The target is the uncharacterized protein YDL144C from Saccharomyces cerevisiae.

Target sequence: MSRILVIGAGGVGVITALSLWLKKESDVSLVVRSDYDRVLKHGYTIESCDYGRLEGWRPHHIYSSVEDAASAADNQGYNYIVVTTKNIIDGPVNSRVSNIIRPVLEKNKELHGPQLTTHILLVQNGIDIEKEIWAEFPREQYRYTVLSGIQLIGSTKIGSGHISQVGQDHLSCGAFDPQDAAAIQAANDFVRMYSNEGQNFVEFDPRVRYSRWKKLLYNAAINTSTALVGLDVPRCLEFGVNKKSTEIEVFHPAMREIIAIAASEGIIIEEEFITMFTEITRKKVFKPSMCVDCEKGQLMELEVILGNPIRIAKRNGVATPTLSILYNLLVLVQAKLKERKGLLKFDEKTATLVDE

Starting nanobody, numbered sequentially along its chain: EVQLVESGGGLVKPGGSLRLSCAASGRPFSSYAAAWFRQAPGKEREFVSAISSGGSTTYADSVKGRFTISRDNAKNSLYLQMNSLRAEDTAVYYCAAKYSPTYHWGQYDYWGQGTLVTVSS

All structures and binding effects described here were computed, not measured.

## Variant 1: CDR2 and Trp105

A50W/S52M/T58R/W105K was made in the starting nanobody, which had no reliable pose from which to read contacts. Swapping in these residues was predicted to leave it an equally poor binder. The variant also lacked a dependable pose, so the starting sequence remained the template for further mutations.

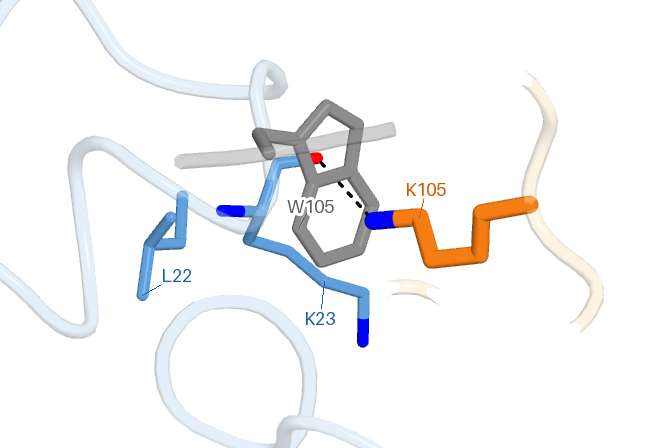
W105K near target Leu22 and Lys23, with the old binder laid onto the new pose (old side chain gray, new one orange, target residues blue). Only one of the repeated predictions is pictured each time, with dashes for its possible hydrogen bonds; the text counts only contacts that most of the models share.

## Variant 2: Aliphatic side chains

A50V/T58V/P101L made three binder positions with no known partners more hydrophobic. With these mutations, predicted binding was comparable to the template's. No trustworthy interface emerged, and they were dropped.

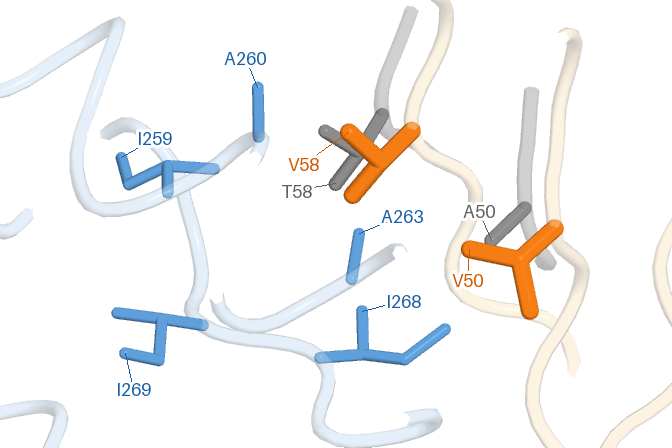
T58V and A50V with target Ile259, Ala260, Ala263, Ile268 and Ile269.

## Variant 3: Two serines and a proline

S52Y/S56R/P101L enlarged two CDR2 serines and again replaced Pro101, all without assignable contacts. For this set, modelled binding stayed just as poor. The pose remained uncertain, and the template was kept.

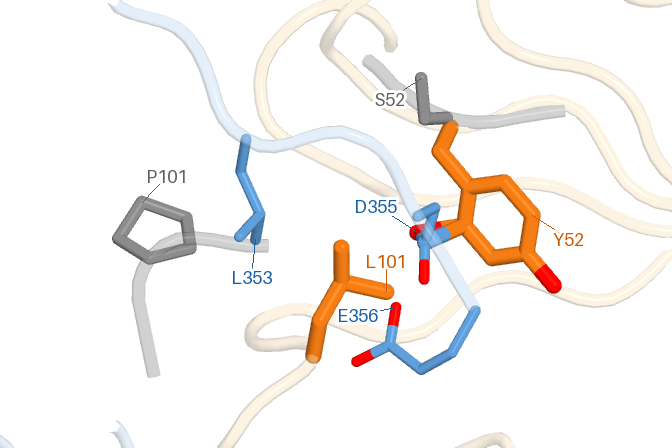
P101L and S52Y near target Leu353, Asp355 and Glu356, with the old binder laid onto the new pose.

## Variant 4: The middle of CDR3

P101L/Y103F/H104S changed only CDR3, whose partners were still undefined. The variant did essentially nothing to predicted binding and was set aside. Without a credible pose, it offered no structural explanation.

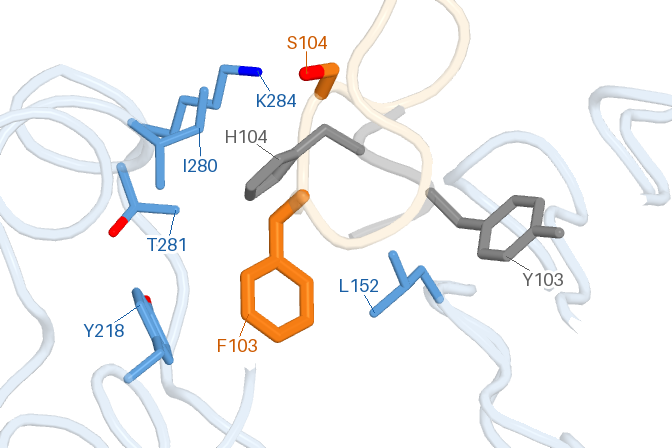
Y103F and H104S near target Leu152, Tyr218, Ile280, Thr281 and Lys284, with the old binder laid onto the new pose.

## Variant 5: Charges in CDR1 and CDR3

R27F/P28T/P101K/H104R removed a positive charge from CDR1 and put basic residues into CDR3, again at positions with no defined contacts. Swapping them in was predicted to make a far stronger binder, and this variant became the template.

A credible pose now appeared. Binder Arg104 rested against target Pro178 and hydrogen-bonded to Gln179, while binder Lys101 grazed target Arg207. Neither new CDR1 residue made a lasting contact. This suggested a role for CDR3, although no single mutation could be credited.

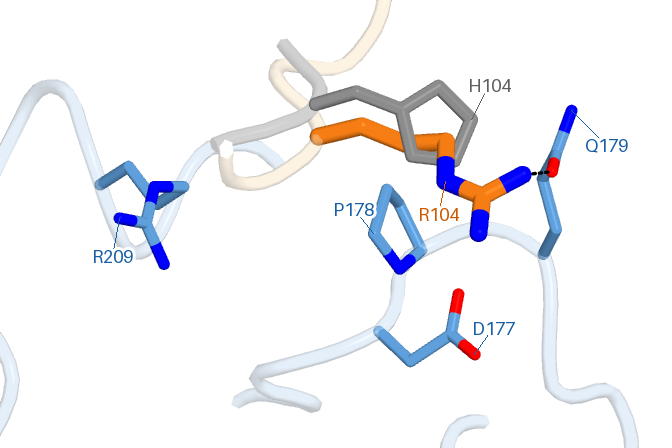
H104R with target Asp177, Pro178, Gln179 and Arg209.

## Variant 6: Proline, lysine and tyrosine

S100P/R104K/G106Y replaced the arginine that met target Pro178 and Gln179. Binder Ser100 had only brushed target Arg207, and binder Gly106 had skimmed target Arg209 and Glu265. With these mutations, binding was expected to be far poorer, and the template stood.

Binder Lys104 made a backbone hydrogen bond with target Arg209, and Pro100 grazed target Gly266, but Tyr106 found no stable partner. Binder Tyr103 left target Arg207 and Tyr210 for Trp134, and Thr102 lost target Pro178. Adding a proline and removing a glycine both restrict a backbone, so the loop may have settled less favorably in this template.

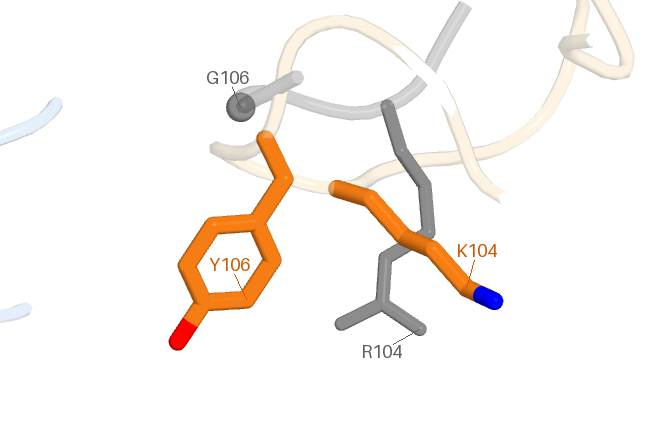
R104K and G106Y, with the old binder laid onto the new pose and no target residue near enough to draw.

## Variant 7: Positions 56 and 58

S56R/T58V altered CDR2, where Ser56 lightly touched target Ile268 and Glu270, and Thr58 lay against target Ile259, Ala260 and Ala263. For this pair, predicted binding was higher, and both mutations were carried forward.

Binder Arg56 lay along target Glu270 and formed a salt bridge with Glu272. Val58 kept the threonine's contacts and added target Ile268. Either could have helped, since arginine complements an acidic patch and valine presents a methyl group instead of a hydroxyl to a nonpolar surface.

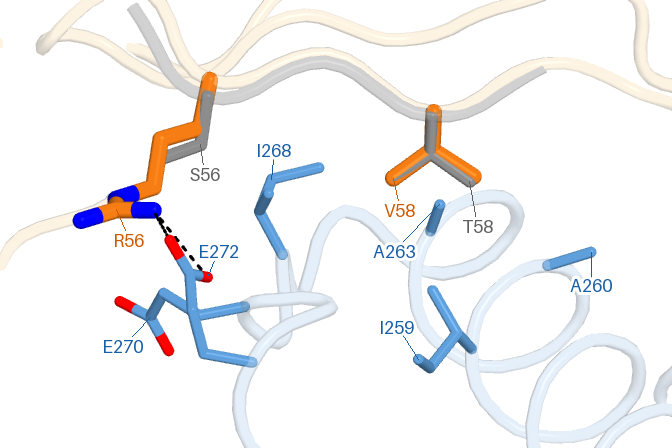
T58V and S56R with target Ile259, Ala260, Ala263, Ile268, Glu270 and Glu272.

## Variant 8: An acid at position 105

S100P/R104N/W105E replaced binder Ser100, now without a steady partner, Arg104, which leaned on target Pro178 and Gln179, and Trp105, which packed against target Trp134 and Arg209. The variant reduced predicted binding and was discarded.

Binder Glu105 formed a salt bridge with target Lys131, while Asn104 scarcely reached target Arg209. Binder Thr102 and Tyr103 also lost earlier packing. The new charge pair apparently could not repay these losses.

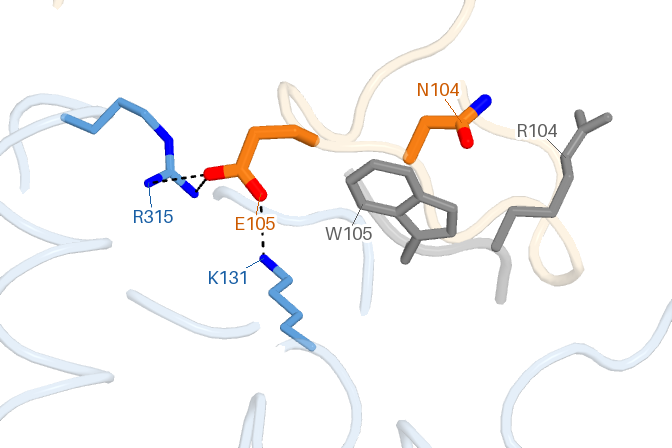
W105E and R104N near target Lys131 and Arg315, with the old binder laid onto the new pose.

## Variant 9: Histidine at position 105

S100P/R104N/W105H changed the same residues, this time putting a smaller ring where the tryptophan met target Trp134 and Arg209. Swapping in this set was predicted to leave a weaker binder, so the template was retained.

Binder His105 sat against target Lys131 and Trp134, but Asn104 had no lasting contact, and Thr102 and Tyr103 lost the same packing as before. The shared mutations, the missing tryptophan or both could have been responsible.

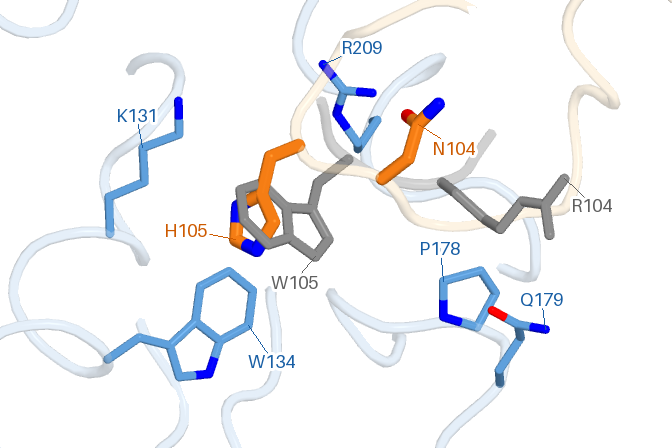
W105H and R104N with target Lys131, Trp134, Pro178, Gln179 and Arg209.

## Variant 10: Five scattered mutations

In S31D/D61E/Y99N/S100P/Y108W, only binder Tyr108 had been steadily engaged. It covered target Ser264, Glu265 and Gly266 and hydrogen-bonded to the backbone of Ala263 and Gly266. With these mutations, binding was expected to be better, and all five entered the template.

Binder Trp108 covered the same stretch but bonded to the backbone of target Ser264. Binder Ala50 gained packing with target Ala263, and Tyr103 a hydrogen bond to target Glu130. The broader indole may have suited this helix end, though indirect effects of the other mutations were also possible. S100P, previously seen only in losing variants, was evidently tolerable here.

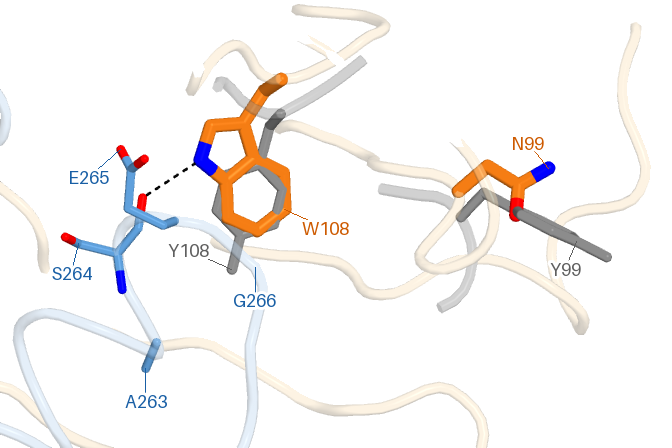
Y108W and Y99N with target Ala263, Ser264, Glu265 and Gly266.

## Variant 11: Two alanines and Trp105

A33T/A50L/W105L changed binder Ala33, which grazed target Gly266, Ala50, which touched target Ala263, and Trp105, which lay against target Trp134. For this combination, computed binding was much lower, and it was not kept.

Binder Thr33 added no contact, while Leu50 extended to target Gly266 and Ile268. Leu105 met target Lys131 instead of Trp134. Binder Phe37 lost its packing with target Ser264, and Phe47 its backbone hydrogen bond with target Gly317. Losing the aromatic ring or crowding position 50 may have unsettled the fit.

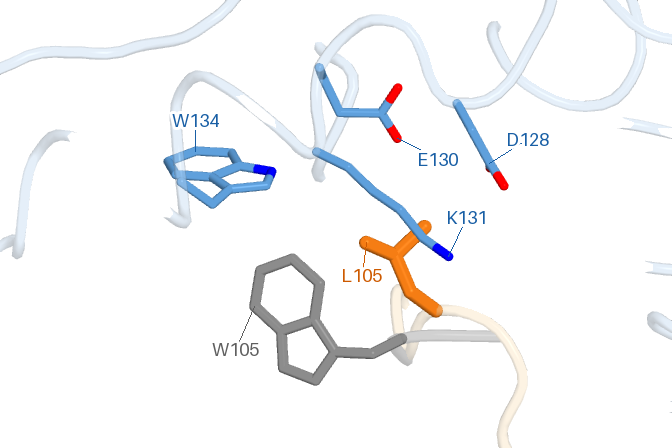
W105L with target Asp128, Glu130, Lys131 and Trp134.

## Variant 12: Branched residues and a lysine

A50V/R56K/K98I/T102V replaced the arginine paired with target Glu272. Binder Ala50 had contacted target Ala263, Thr102 had met target Gln179, and Lys98 had skimmed target Glu265 and Gly266. The variant reduced modelled binding, leaving the template unchanged.

Binder Lys56 formed its salt bridge with target Glu270 instead, Val50 added target Ile268, and Ile98 and Val102 kept the old partners. The framework again lost contacts with target Ser264 and Gly317. Lysine's shorter reach or extra bulk at position 50 might explain the decline.

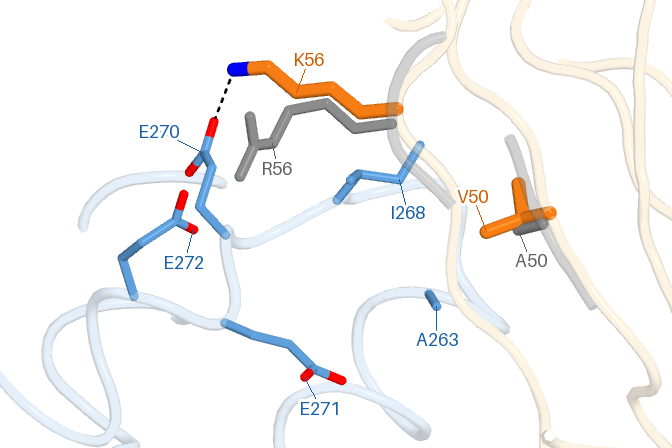
R56K and A50V with target Ala263, Ile268, Glu270, Glu271 and Glu272.

## Variant 13: Two conservative swaps

V58I/R104K enlarged the valine lying on target Ile259, Ala263 and Ile268 and replaced binder Arg104, which by now had no stable contact. Swapping in the pair was predicted to give a weaker binder, and it was dropped.

Binder Ile58 kept those partners and added target Glu271, while Lys104 made a backbone hydrogen bond with target Arg209. Binder Tyr103 traded target Pro178 for Trp134. These contacts did not readily explain the loss.

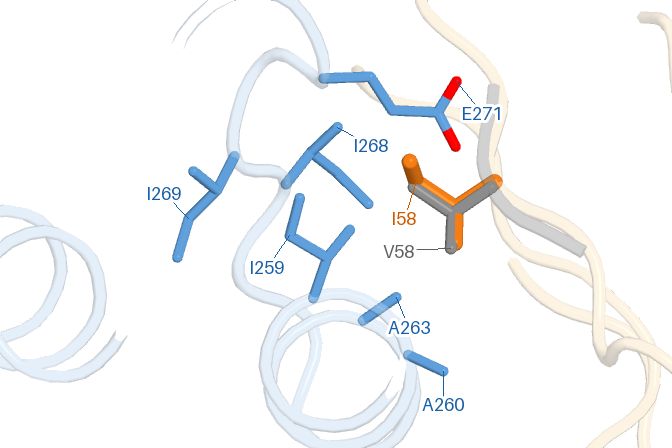
V58I with target Ile259, Ala260, Ala263, Ile268, Ile269 and Glu271.

## Variant 14: Loops and framework together

A33V/A60V/E61D/R104K/G106Y enlarged binder Ala33 and Gly106, which only brushed target Gly266 and Glu265, respectively. The other three positions had no steady partners. With these mutations, binding was expected to be better, and the variant became the template.

Binder Tyr106 hydrogen-bonded to target Asp128 and Lys131, packed against Lys131, Ile312 and Arg315, and made a backbone hydrogen bond with Glu265. Binder Val33 settled on target Gly266 and Ile268, and Lys104 made a backbone hydrogen bond with target Arg209.

Filling space at positions 33 and 106 plausibly helped. Yet R104K/G106Y had also been part of variant 6, so its value probably depended on the surrounding sequence. The Phe37 and Phe47 framework contacts lost in variants 11 and 12 vanished here too, suggesting that they were dispensable.

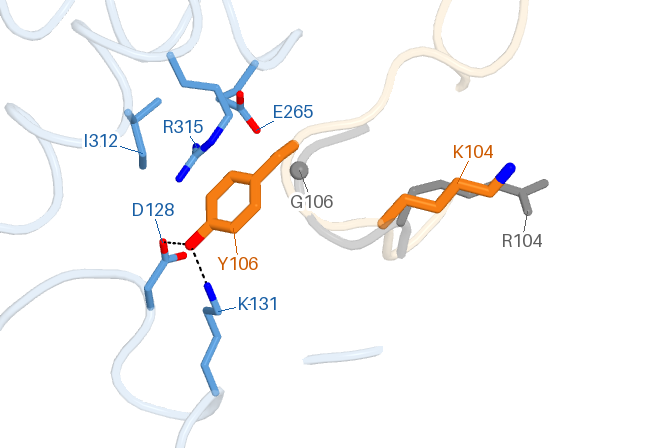
G106Y and R104K with target Asp128, Lys131, Glu265, Ile312 and Arg315.

## Variant 15: Positions 104 and 106

K104R/Y106H replaced the lysine bonded to target Arg209 and the tyrosine spanning target Asp128, Lys131, Ile312 and Arg315. For this pair, predicted binding held about steady, and the template was retained.

Binder Arg104 only grazed target Arg209. His106 hydrogen-bonded to target Asp128, Lys131, Glu265 and Arg315 and still packed against Ile312, suggesting that another polar ring could fill the tyrosine's role.

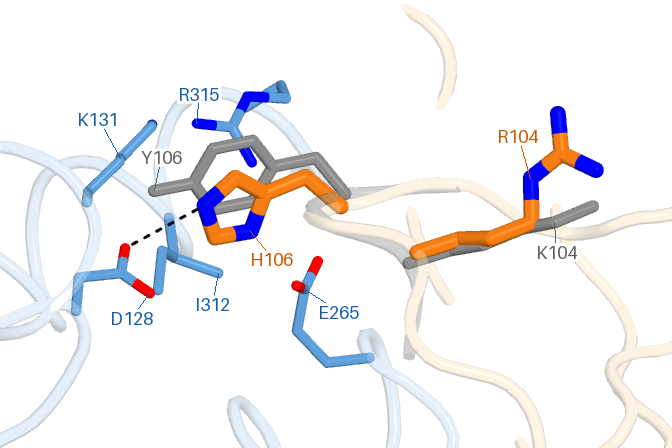
Y106H and K104R with target Asp128, Lys131, Glu265, Ile312 and Arg315.

## What the predictions favor

The best design was variant 14, with a confidently modelled interface and far better predicted binding than the start. It carried R27F/P28T/S31D/A33V/S56R/T58V/A60V/Y99N/S100P/P101K/H104K/G106Y/Y108W.

Final sequence: EVQLVESGGGLVKPGGSLRLSCAASGFTFSDYVAAWFRQAPGKEREFVSAISSGGRTVYVDSVKGRFTISRDNAKNSLYLQMNSLRAEDTAVYYCAAKNPKTYKWYQWDYWGQGTLVTVSS

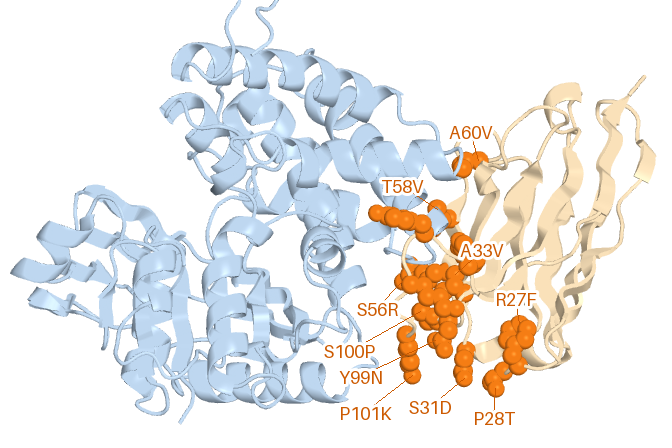
The final complex, with the target pale blue, the binder pale orange and side chains that differ from the start as orange spheres.

The predictions favor an aromatic CDR3 that can also form hydrogen bonds. Binder Tyr103 and Trp105 engage target Glu130 and Trp134, tyrosine or histidine at 106 reaches between target Lys131 and Arg315, and Trp108 covers target Ser264 to Gly266. They also favor compact nonpolar residues at binder positions 33 and 58, flanking target Ile268, and positive charges facing the nearby acids, with Arg56 paired to target Glu272 and Lys64 to target Glu271. Framework Phe47 adds packing against target Ala263, Ser264 and Val318.

Once a pose was established, replacing binder Trp105, enlarging Ala50 or Val58, or exchanging Arg56 for lysine appeared only in variants with weaker predicted binding, as did asparagine at 104. These are the changes to avoid, bearing in mind that each was tried only alongside other mutations.